# A nanobody against an E3 ubiquitin-protein ligase

Target, an E3 ubiquitin-protein ligase sequence from Bilateria: MHVSRDRSSLPGYERYGTIVISYYIPSGQQGDEHPNPGKPYQGASRIAYLPDTQEGNKVLKLLDRAFKQRLTFTIGRSSTTGQNNVVTWNDIHHKTSRDGGPTHYGYPDPDYLKRVQDELKAKGIY

Starting binder, a 114-residue nanobody (VHH): DVQLQESGGGLVQAGGSLRLSCAASGSILKFEELGWWRQAPGKEREFVARIDGKGDKVLADSVKGRFTISIDSAENTLALQMNRLKPEDTAVYYCFAASRNMYWGQGTQVTVSS

Structure prediction before any mutation:
């Protein structure tokens, strides 16, 4: 998990910069905690966006804790490709686009920061 | 399906320069983020630079002032100009492109000799 910041603004946060989160999960072999122990899994790379606001930075700290506790991703079936044994999101929704609104996984989405905090709380991260 | 291909790597003496290029199978202007990461032997892959669709650039502190990232829309390529190279810059350099998903190239080896 790598964090960087830029001065570009997200829709709905025009006076603020952007927090850019990059995840790199290499491919590997499933352990006993995974659905198919001993089988390979396909890794994933993901990029996600938060507004550089007080609330955005709070969410960043919670996401960092979730990642360190191995709660951010799981191994399952990709809803996009149908492929099994791939790293996928573990019910903690990320904005993977800067724009296009909620239907495009982007901004503006005024309630997103509250919703993701509720999702994190459901995983014990508060 | 996005395919990325890096070129321009090689062996260079410390203090020298290299220019890396990354070609994409589709228009690179459709991506929200473009950039470079690198991986030295036995180390985790690390961020080098990124540029967004508005032209805003972010470089890692270790390469600021030495590396420049740019887009050549006419050639449909992403470039990384690397100046004043140090042995610590020795790594495989990976191009990436992101728009919801993040795509990687195969990598190009950069070796900086002392």
């Amino acid at each position: 998990m790598h964090v960087s910041r830029d001065r570009s603004s997200l829709p709905g946060y025009e006076r603020y910069g952007t927090i850019v989160i990059s995840y790199y999960i290499p491919s590997g072999q499933q352990g006993d905690e995974h659905p198919n122990p001993g089988k390979p899994y396909q890794g994933a790379s993901r990029i996600a966006y938060l507004p550089d606001t007080q609330e955005g930075n709070k969410v960043l700290k919670l996401l960092d804790r979730a990642f360190k506790q191995r709660l951010t991703f799981t191994i399952g079936r990709s809803s996009t490709t149908g492929q099994n044994n791939v790293v996928t999101w573990n019910d903690i929704h990320h904005k993977t686009s800067r724009d296009g609104g909620p239907t495009h996984y982007g901004y503006p989405d005024p309630d997103y920061l509250k919703r993701v905090q509720d999702e994190l709380k459901a995983k014990g991260i508060y | 399906d996005v395919q990325l291909q890096e070129s321009g790597g090689g062996l260079v003496q410390a203090g020298g320069s290299l220019r890396l290029s990354c070609a994409a199978s589709g228009s690179i202007l459709k991506f929200e983020e473009l950039g470079w990461w690198r991986q030295a032997p036995g180390k985790e892959r690390e961020f080098v630079a990124r540029i967004d669709g508005k032209g805003d650039k972010v470089l890692a502190d270790s390469v600021k002032g030495r590396f420049t990232i740019s887009i050549d829309s006419a050639e449909n390529t992403l470039a990384l100009q690397m100046n004043r190279l140090k042995p610590e810059d020795t790594a495989v350099y990976y191009c990436f492109a992101a728009s919801r998903n993040m795509y990687w190239g195969q990598g190009t080896q950069v070796t900086v000799s002392s």

The target site combined strand residues, including Ser4, Asp6, Val20, Ile47 and Tyr49, with loops around Ser8 and Arg98. The binder met it with all three complementarity-determining regions (CDRs) and part of its framework. Numbering runs sequentially along each chain, without an antibody scheme. All structures here were modeled, and every verdict on binding is a prediction from those models, not a measurement.

Each variant was made from, and compared with, the best design so far. All mutations were in the binder.

## The CDR2 tip and CDR3

Lysine 54 to arginine left predicted binding essentially unchanged and was not kept. In CDR2, the lysine had grazed target Ser8 and Ser9, while the arginine rested against Ser8. Exchanging one long, positive side chain for another seemed to matter little here.

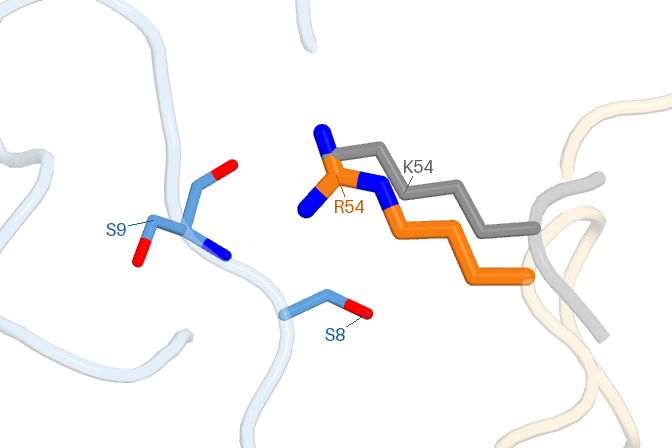
Lysine 54 to arginine beside target Ser8 and Ser9, with the old side chain in gray, the new one in orange and target residues in blue. Here and below, any dashes link polar atoms that lie close in one sampled model; some don't hold up in repeat predictions, and the text doesn't count them.

Serine 99 to lysine improved predicted binding and was carried forward. Neither side chain at this CDR3 position held a steady contact with the target. Elsewhere, binder Asp56 gained a hydrogen bond to the backbone of target Ser8, so the benefit may have been indirect.

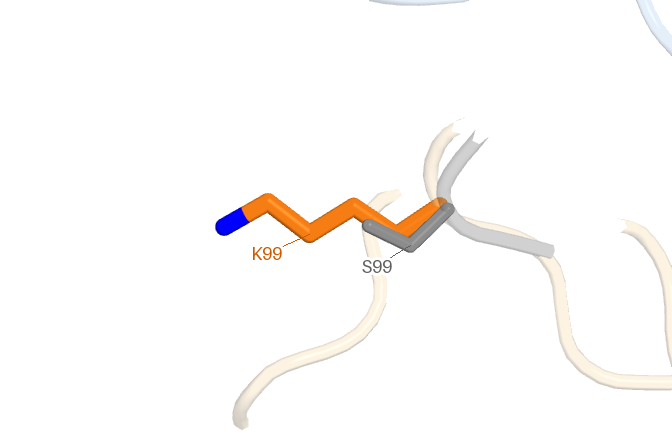
Serine 99 to lysine, with no target residue near enough to be drawn.

## The charged patch at target Asp6 and Arg98

A variant combining glutamate 32 to tyrosine, arginine 50 to glutamine, aspartate 56 to asparagine and methionine 102 to phenylalanine underperformed badly in silico. It could not be placed reliably on the target. The original residues had engaged target Arg98, Asp6, Ser8 and Ser45, respectively, and no single mutation could be blamed.

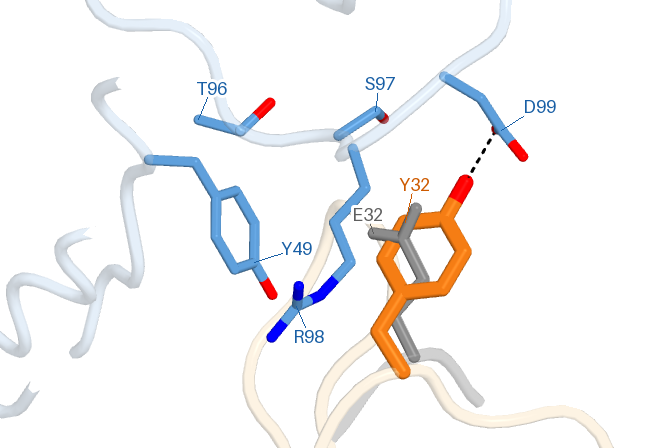
Glutamate 32 to tyrosine, with target Tyr49, Ser97, Arg98 and Asp99.

Arginine 50 to leucine, alone, sharply reduced predicted binding and left the binding mode uncertain. This CDR2 arginine had formed a salt bridge with target Asp6, hydrogen-bonded to Ser4 and lain against Val20. Leucine could offer a nonpolar surface but neither polar interaction, which probably explained the loss.

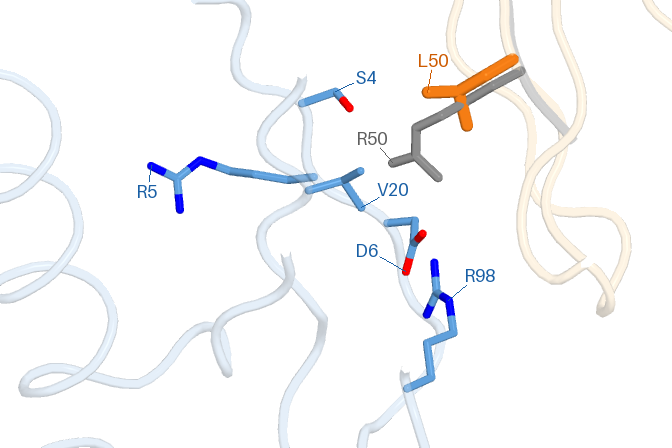
Arginine 50 to leucine, with target Ser4, Asp6, Val20 and Arg98.

With aspartate 52 to threonine, the binder outperformed in silico, giving a new best design. The CDR2 aspartate had a salt bridge to target Arg98 and a hydrogen bond to Ser8, but it also sat near the negative Asp6. Threonine only brushed these residues. Relief from that repulsion may have been worth more than the bonds given up.

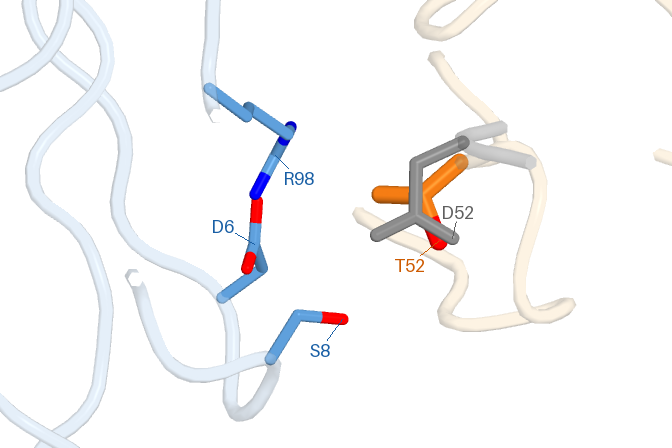
Aspartate 52 to threonine, with target Asp6, Ser8 and Arg98.

Predicted binding was greatly reduced by arginine 50 to glycine, and no dependable complex emerged. Glycine removed the entire side chain that had reached target Ser4, Asp6 and Val20, and may also have loosened the binder's backbone.

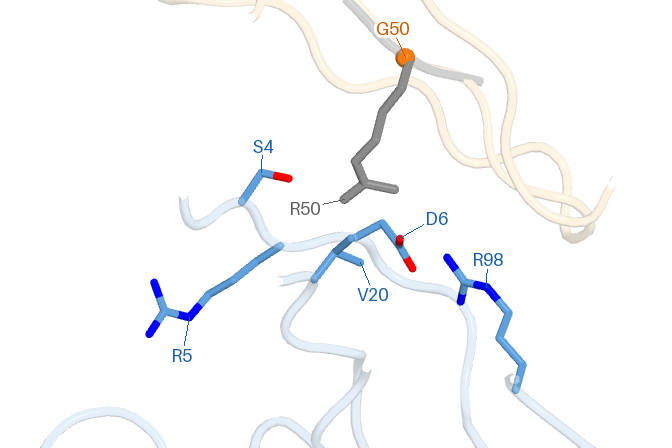
Arginine 50 to glycine, overlaid on the earlier design's pose, with target Ser4, Asp6, Val20 and Arg98.

Glutamate 33 to isoleucine underperformed by a wide margin in silico, with no trustworthy placement. In CDR1, the glutamate had lain against target Ile47 and Tyr49, hydrogen-bonded to Tyr49 and paired with Arg98. Despite those hydrophobic neighbors, the position appeared to need a polar, negative group.

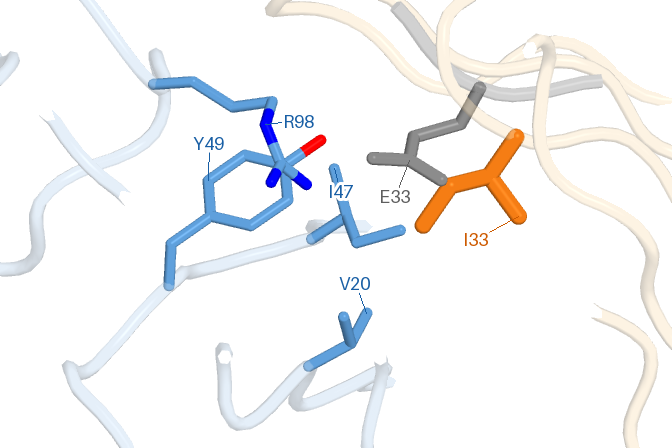
Glutamate 33 to isoleucine, with target Val20, Ile47, Tyr49 and Arg98.

Together, glutamate 33 to glycine, arginine 50 to leucine, aspartate 56 to phenylalanine and arginine 100 to tyrosine greatly reduced predicted binding. The model found no convincing arrangement. The side chains that had formed salt bridges with target Arg98 and Asp6 were gone, and Leu50 had already been damaging alone, so little could be learned about the other mutations.

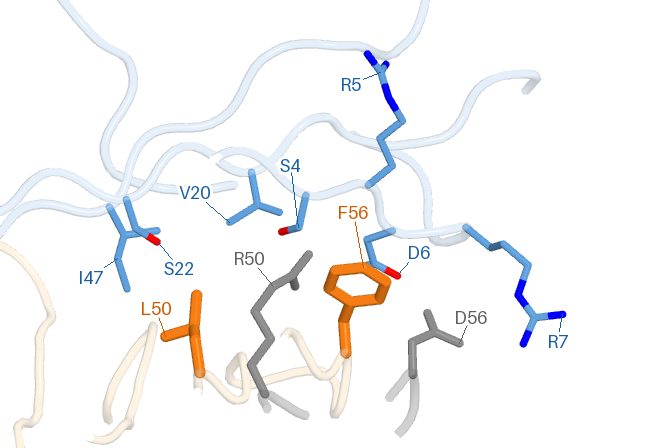
Aspartate 56 to phenylalanine and arginine 50 to leucine, with target Ser4, Asp6, Arg7 and Val20.

## The Ser8 loop and the base of CDR3

The combination of glutamate 32 to serine, threonine 52 to serine, aspartate 56 to leucine and phenylalanine 96 to leucine underperformed heavily in silico. Binder Ser32 lacked the glutamate's hydrogen bond to the target Arg98 backbone, and Ser52 only skimmed Arg98. Leu56 leaned on target Arg7 and Ser8 without the former hydrogen bonds, while position 96 stayed out of steady contact. The cost could not be divided among these changes.

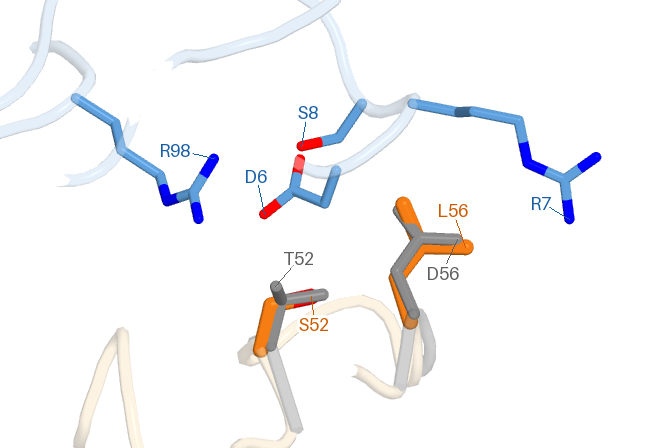
Aspartate 56 to leucine and threonine 52 to serine, with target Asp6, Arg7, Ser8 and Arg98.

Phenylalanine 96 to serine reduced predicted binding. Neither residue touched the target consistently, yet binder Arg50 lost its close fit against target Asp6, as it had in the variant containing Leu96. The ring at the base of CDR3 may have supported the binding surface from within the nanobody.

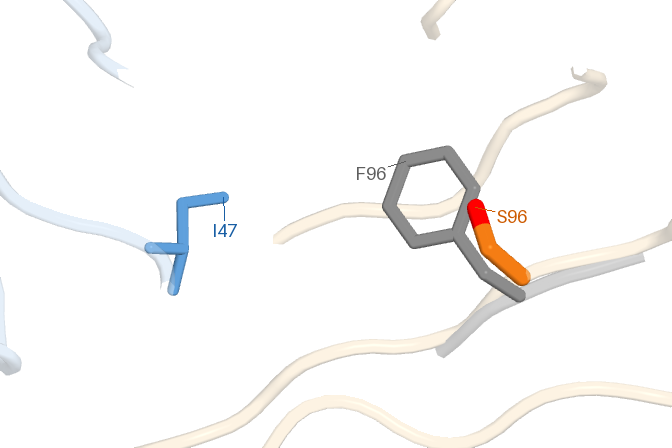
Phenylalanine 96 to serine, near target Ile47.

After aspartate 56 to tyrosine, predicted binding was about the same, and the aspartate was retained. Tyrosine gave up hydrogen bonding to target Ser8, but it settled against Arg7 and Ser8 and removed a negative charge near Asp6. These effects plausibly canceled out.

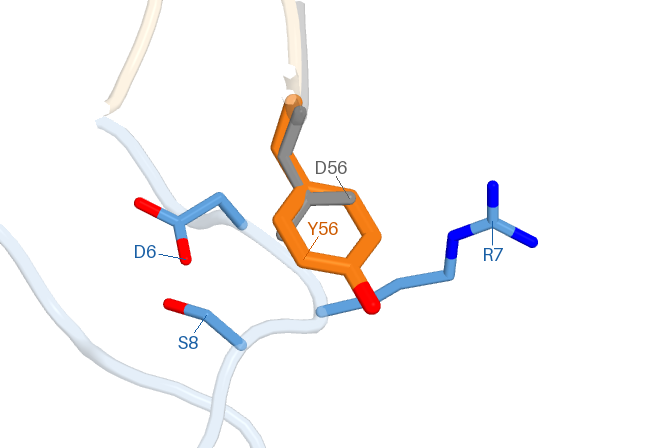
Aspartate 56 to tyrosine, with target Asp6, Arg7 and Ser8.

## The Arg98 loop and the neighboring strands

Glutamate 32 to aspartate outperformed in silico and joined the best design so far. The shorter CDR1 side chain kept the same contacts, lying against target Arg98 and hydrogen-bonding to its backbone, still near the like-charged Asp99. The gains were elsewhere: binder Lys99 formed a salt bridge with target Asp99, and binder Thr52 a hydrogen bond with target Ser8. The shorter reach may have let the loops seat better.

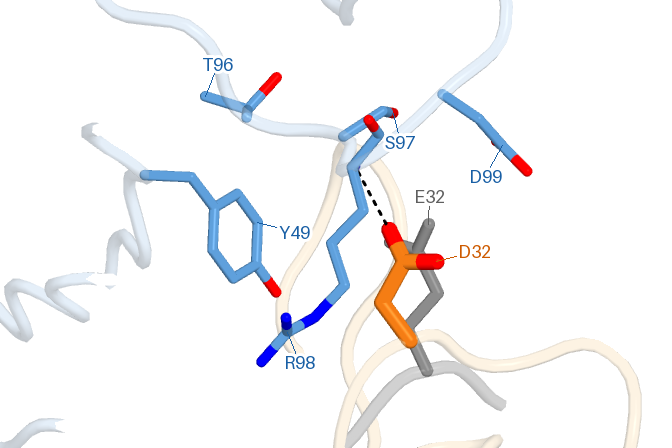
Glutamate 32 to aspartate, with target Tyr49, Ser97, Arg98 and Asp99.

Glutamate 33 to isoleucine, tried on this updated design, again sharply reduced predicted binding and gave no reliable model of the complex. The neighboring Asp32 apparently could not compensate for losing the bonds to target Tyr49 and Arg98.

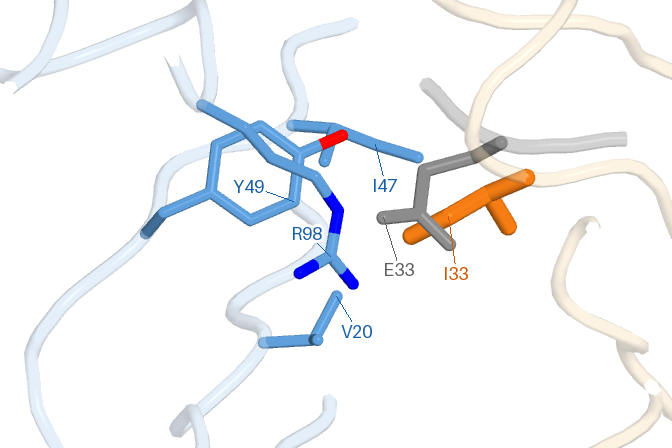
Glutamate 33 to isoleucine in the Asp32 design, with target Ile47, Tyr49 and Arg98.

Lysine 99 to proline underperformed severely in silico. The salt bridge to target Asp99 disappeared, and proline made only glancing contact with Ile47, Thr96 and Ser97. Binder Asp32 and Thr52 also lost their hydrogen bonds to the target, suggesting that the rigid ring had disturbed more than its own position.

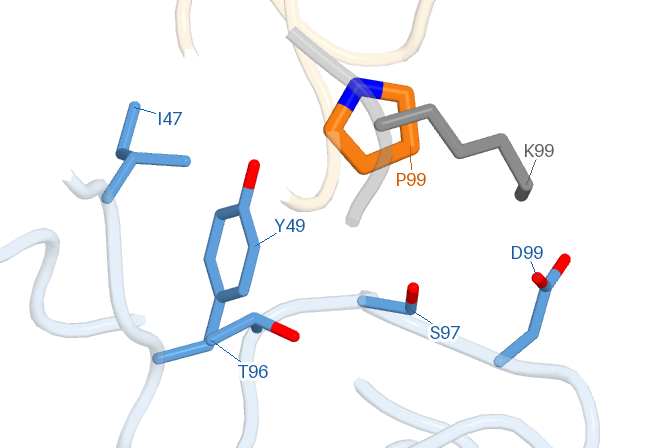
Lysine 99 to proline, with target Ile47, Thr96, Ser97 and Asp99.

Arginine 50 to glutamate left predicted binding far weaker. Glutamate still hydrogen-bonded to target Ser4 but lost the Asp6 salt bridge and the Val20 contact. Binder Asp56 and Val58 found new contacts, while Asp32 and Thr52 lost hydrogen bonds. Reversing the charge probably shifted the interface, and a bond to Ser4 was not enough to offset that.

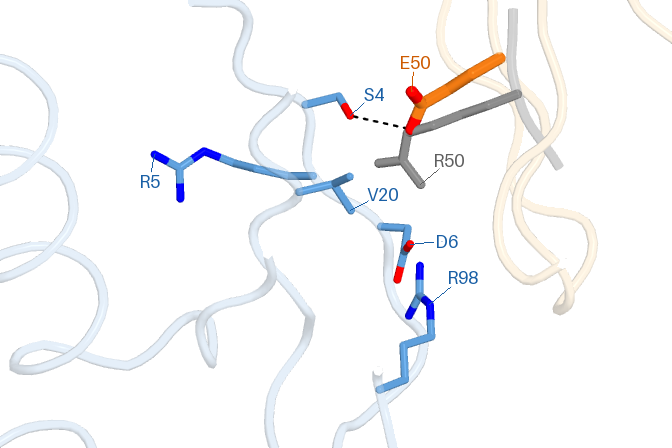
Arginine 50 to glutamate, with target Ser4, Asp6, Val20 and Arg98.

Glutamate 33 to aspartate, lysine 54 to arginine, lysine 57 to threonine and arginine 100 to asparagine together improved predicted binding, and all were carried forward. Binder Asp33 kept the bonds to target Tyr49 and Arg98, though it no longer lay against Ile47. Asn100 preserved the backbone pairing that Arg100 had by then formed with target Thr96, and added a further hydrogen bond to that residue. Arg54 remained peripheral, and position 57 had no steady contact before or after. Binder Lys99 also gained a hydrogen bond to target Ser97. Tighter engagement of this loop may have helped, but no mutation could be credited alone.

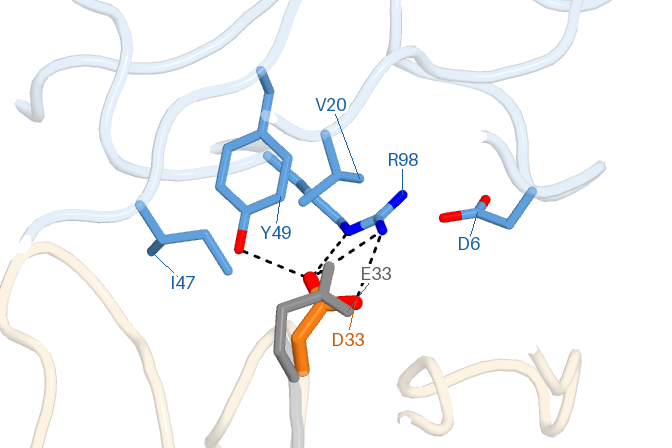
Glutamate 33 to aspartate, with target Asp6, Ile47, Tyr49 and Arg98.

Returning arginine 54 to lysine made no appreciable difference to predicted binding, so arginine stayed. The lysine hydrogen-bonded to target Ser9, which the arginine had merely grazed. Bonds at such an edge may gain little over bonds to water.

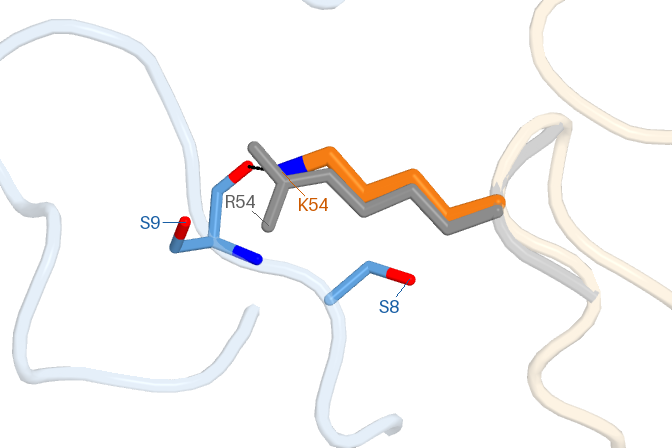
Arginine 54 to lysine, with target Ser8 and Ser9.

A variant with aspartate 32 to asparagine, arginine 50 to asparagine, arginine 54 to lysine and aspartate 56 to glutamate underperformed in silico. Binder Asn32 kept its hold on target Arg98 and added a hydrogen bond to Ser97. However, Asn50 and Lys54 had no steady contacts, and Glu56 and Thr52 no longer hydrogen-bonded to target Ser8. Losing Arg50 was a likely contributor, though the contacts did not clearly explain why the drop was milder than with its other replacements.

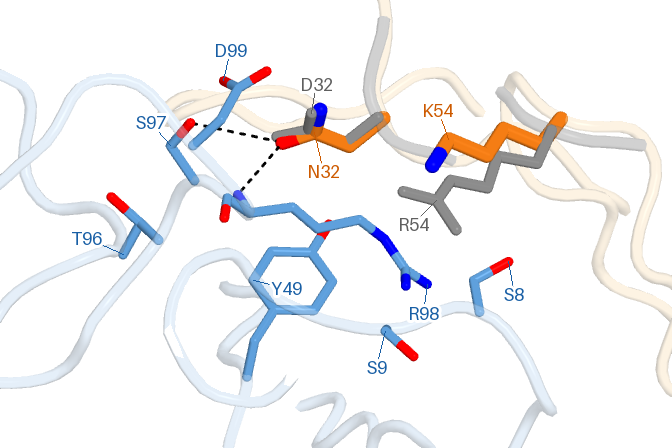
Aspartate 32 to asparagine and arginine 54 to lysine, with target Ser8, Ser9, Ser97, Arg98 and Asp99.

## The whole interface

The best design overall carried Asp32, Asp33, Thr52, Arg54, Thr57, Lys99 and Asn100 in place of the starting residues. It far outperformed the starting nanobody in silico, and its interface was modeled with confidence.

Final binder: DVQLQESGGGLVQAGGSLRLSCAASGSILKFDDLGWWRQAPGKEREFVARITGRGDTVLADSVKGRFTISIDSAENTLALQMNRLKPEDTAVYYCFAAKNNMYWGQGTQVTVSS

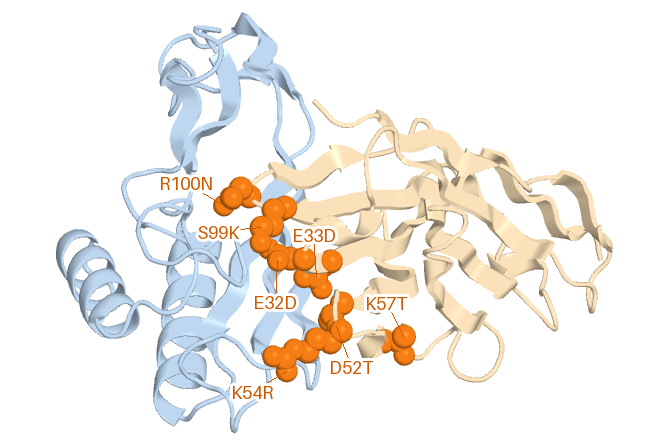
The final complex, with the target in pale blue, the binder in pale orange and the side chains that differ from the start as orange spheres.

Against this target, the predictions favor matching charges at the center of the site. Binder position 50 called for arginine, reaching target Asp6, Ser4 and Val20, and position 33 for an acidic side chain facing target Arg98 and Tyr49. Around them, the models preferred aspartate to glutamate at 32, neutral threonine to aspartate at 52, and lysine at 99, within reach of target Asp99. Asn100 suited target Thr96, although it was never tested alone.

Binder positions 54 and 56 were more forgiving, accepting lysine or arginine and aspartate or tyrosine, respectively. Binder Trp37, Arg45, Phe47 and Trp104 covered target His2, Ser22, Tyr24 and Ser45, but were never varied. The predictions argue against replacing Arg50, putting a nonpolar residue at 33 or proline at 99, and shrinking Phe96, which appeared to matter even without steady contact with the target.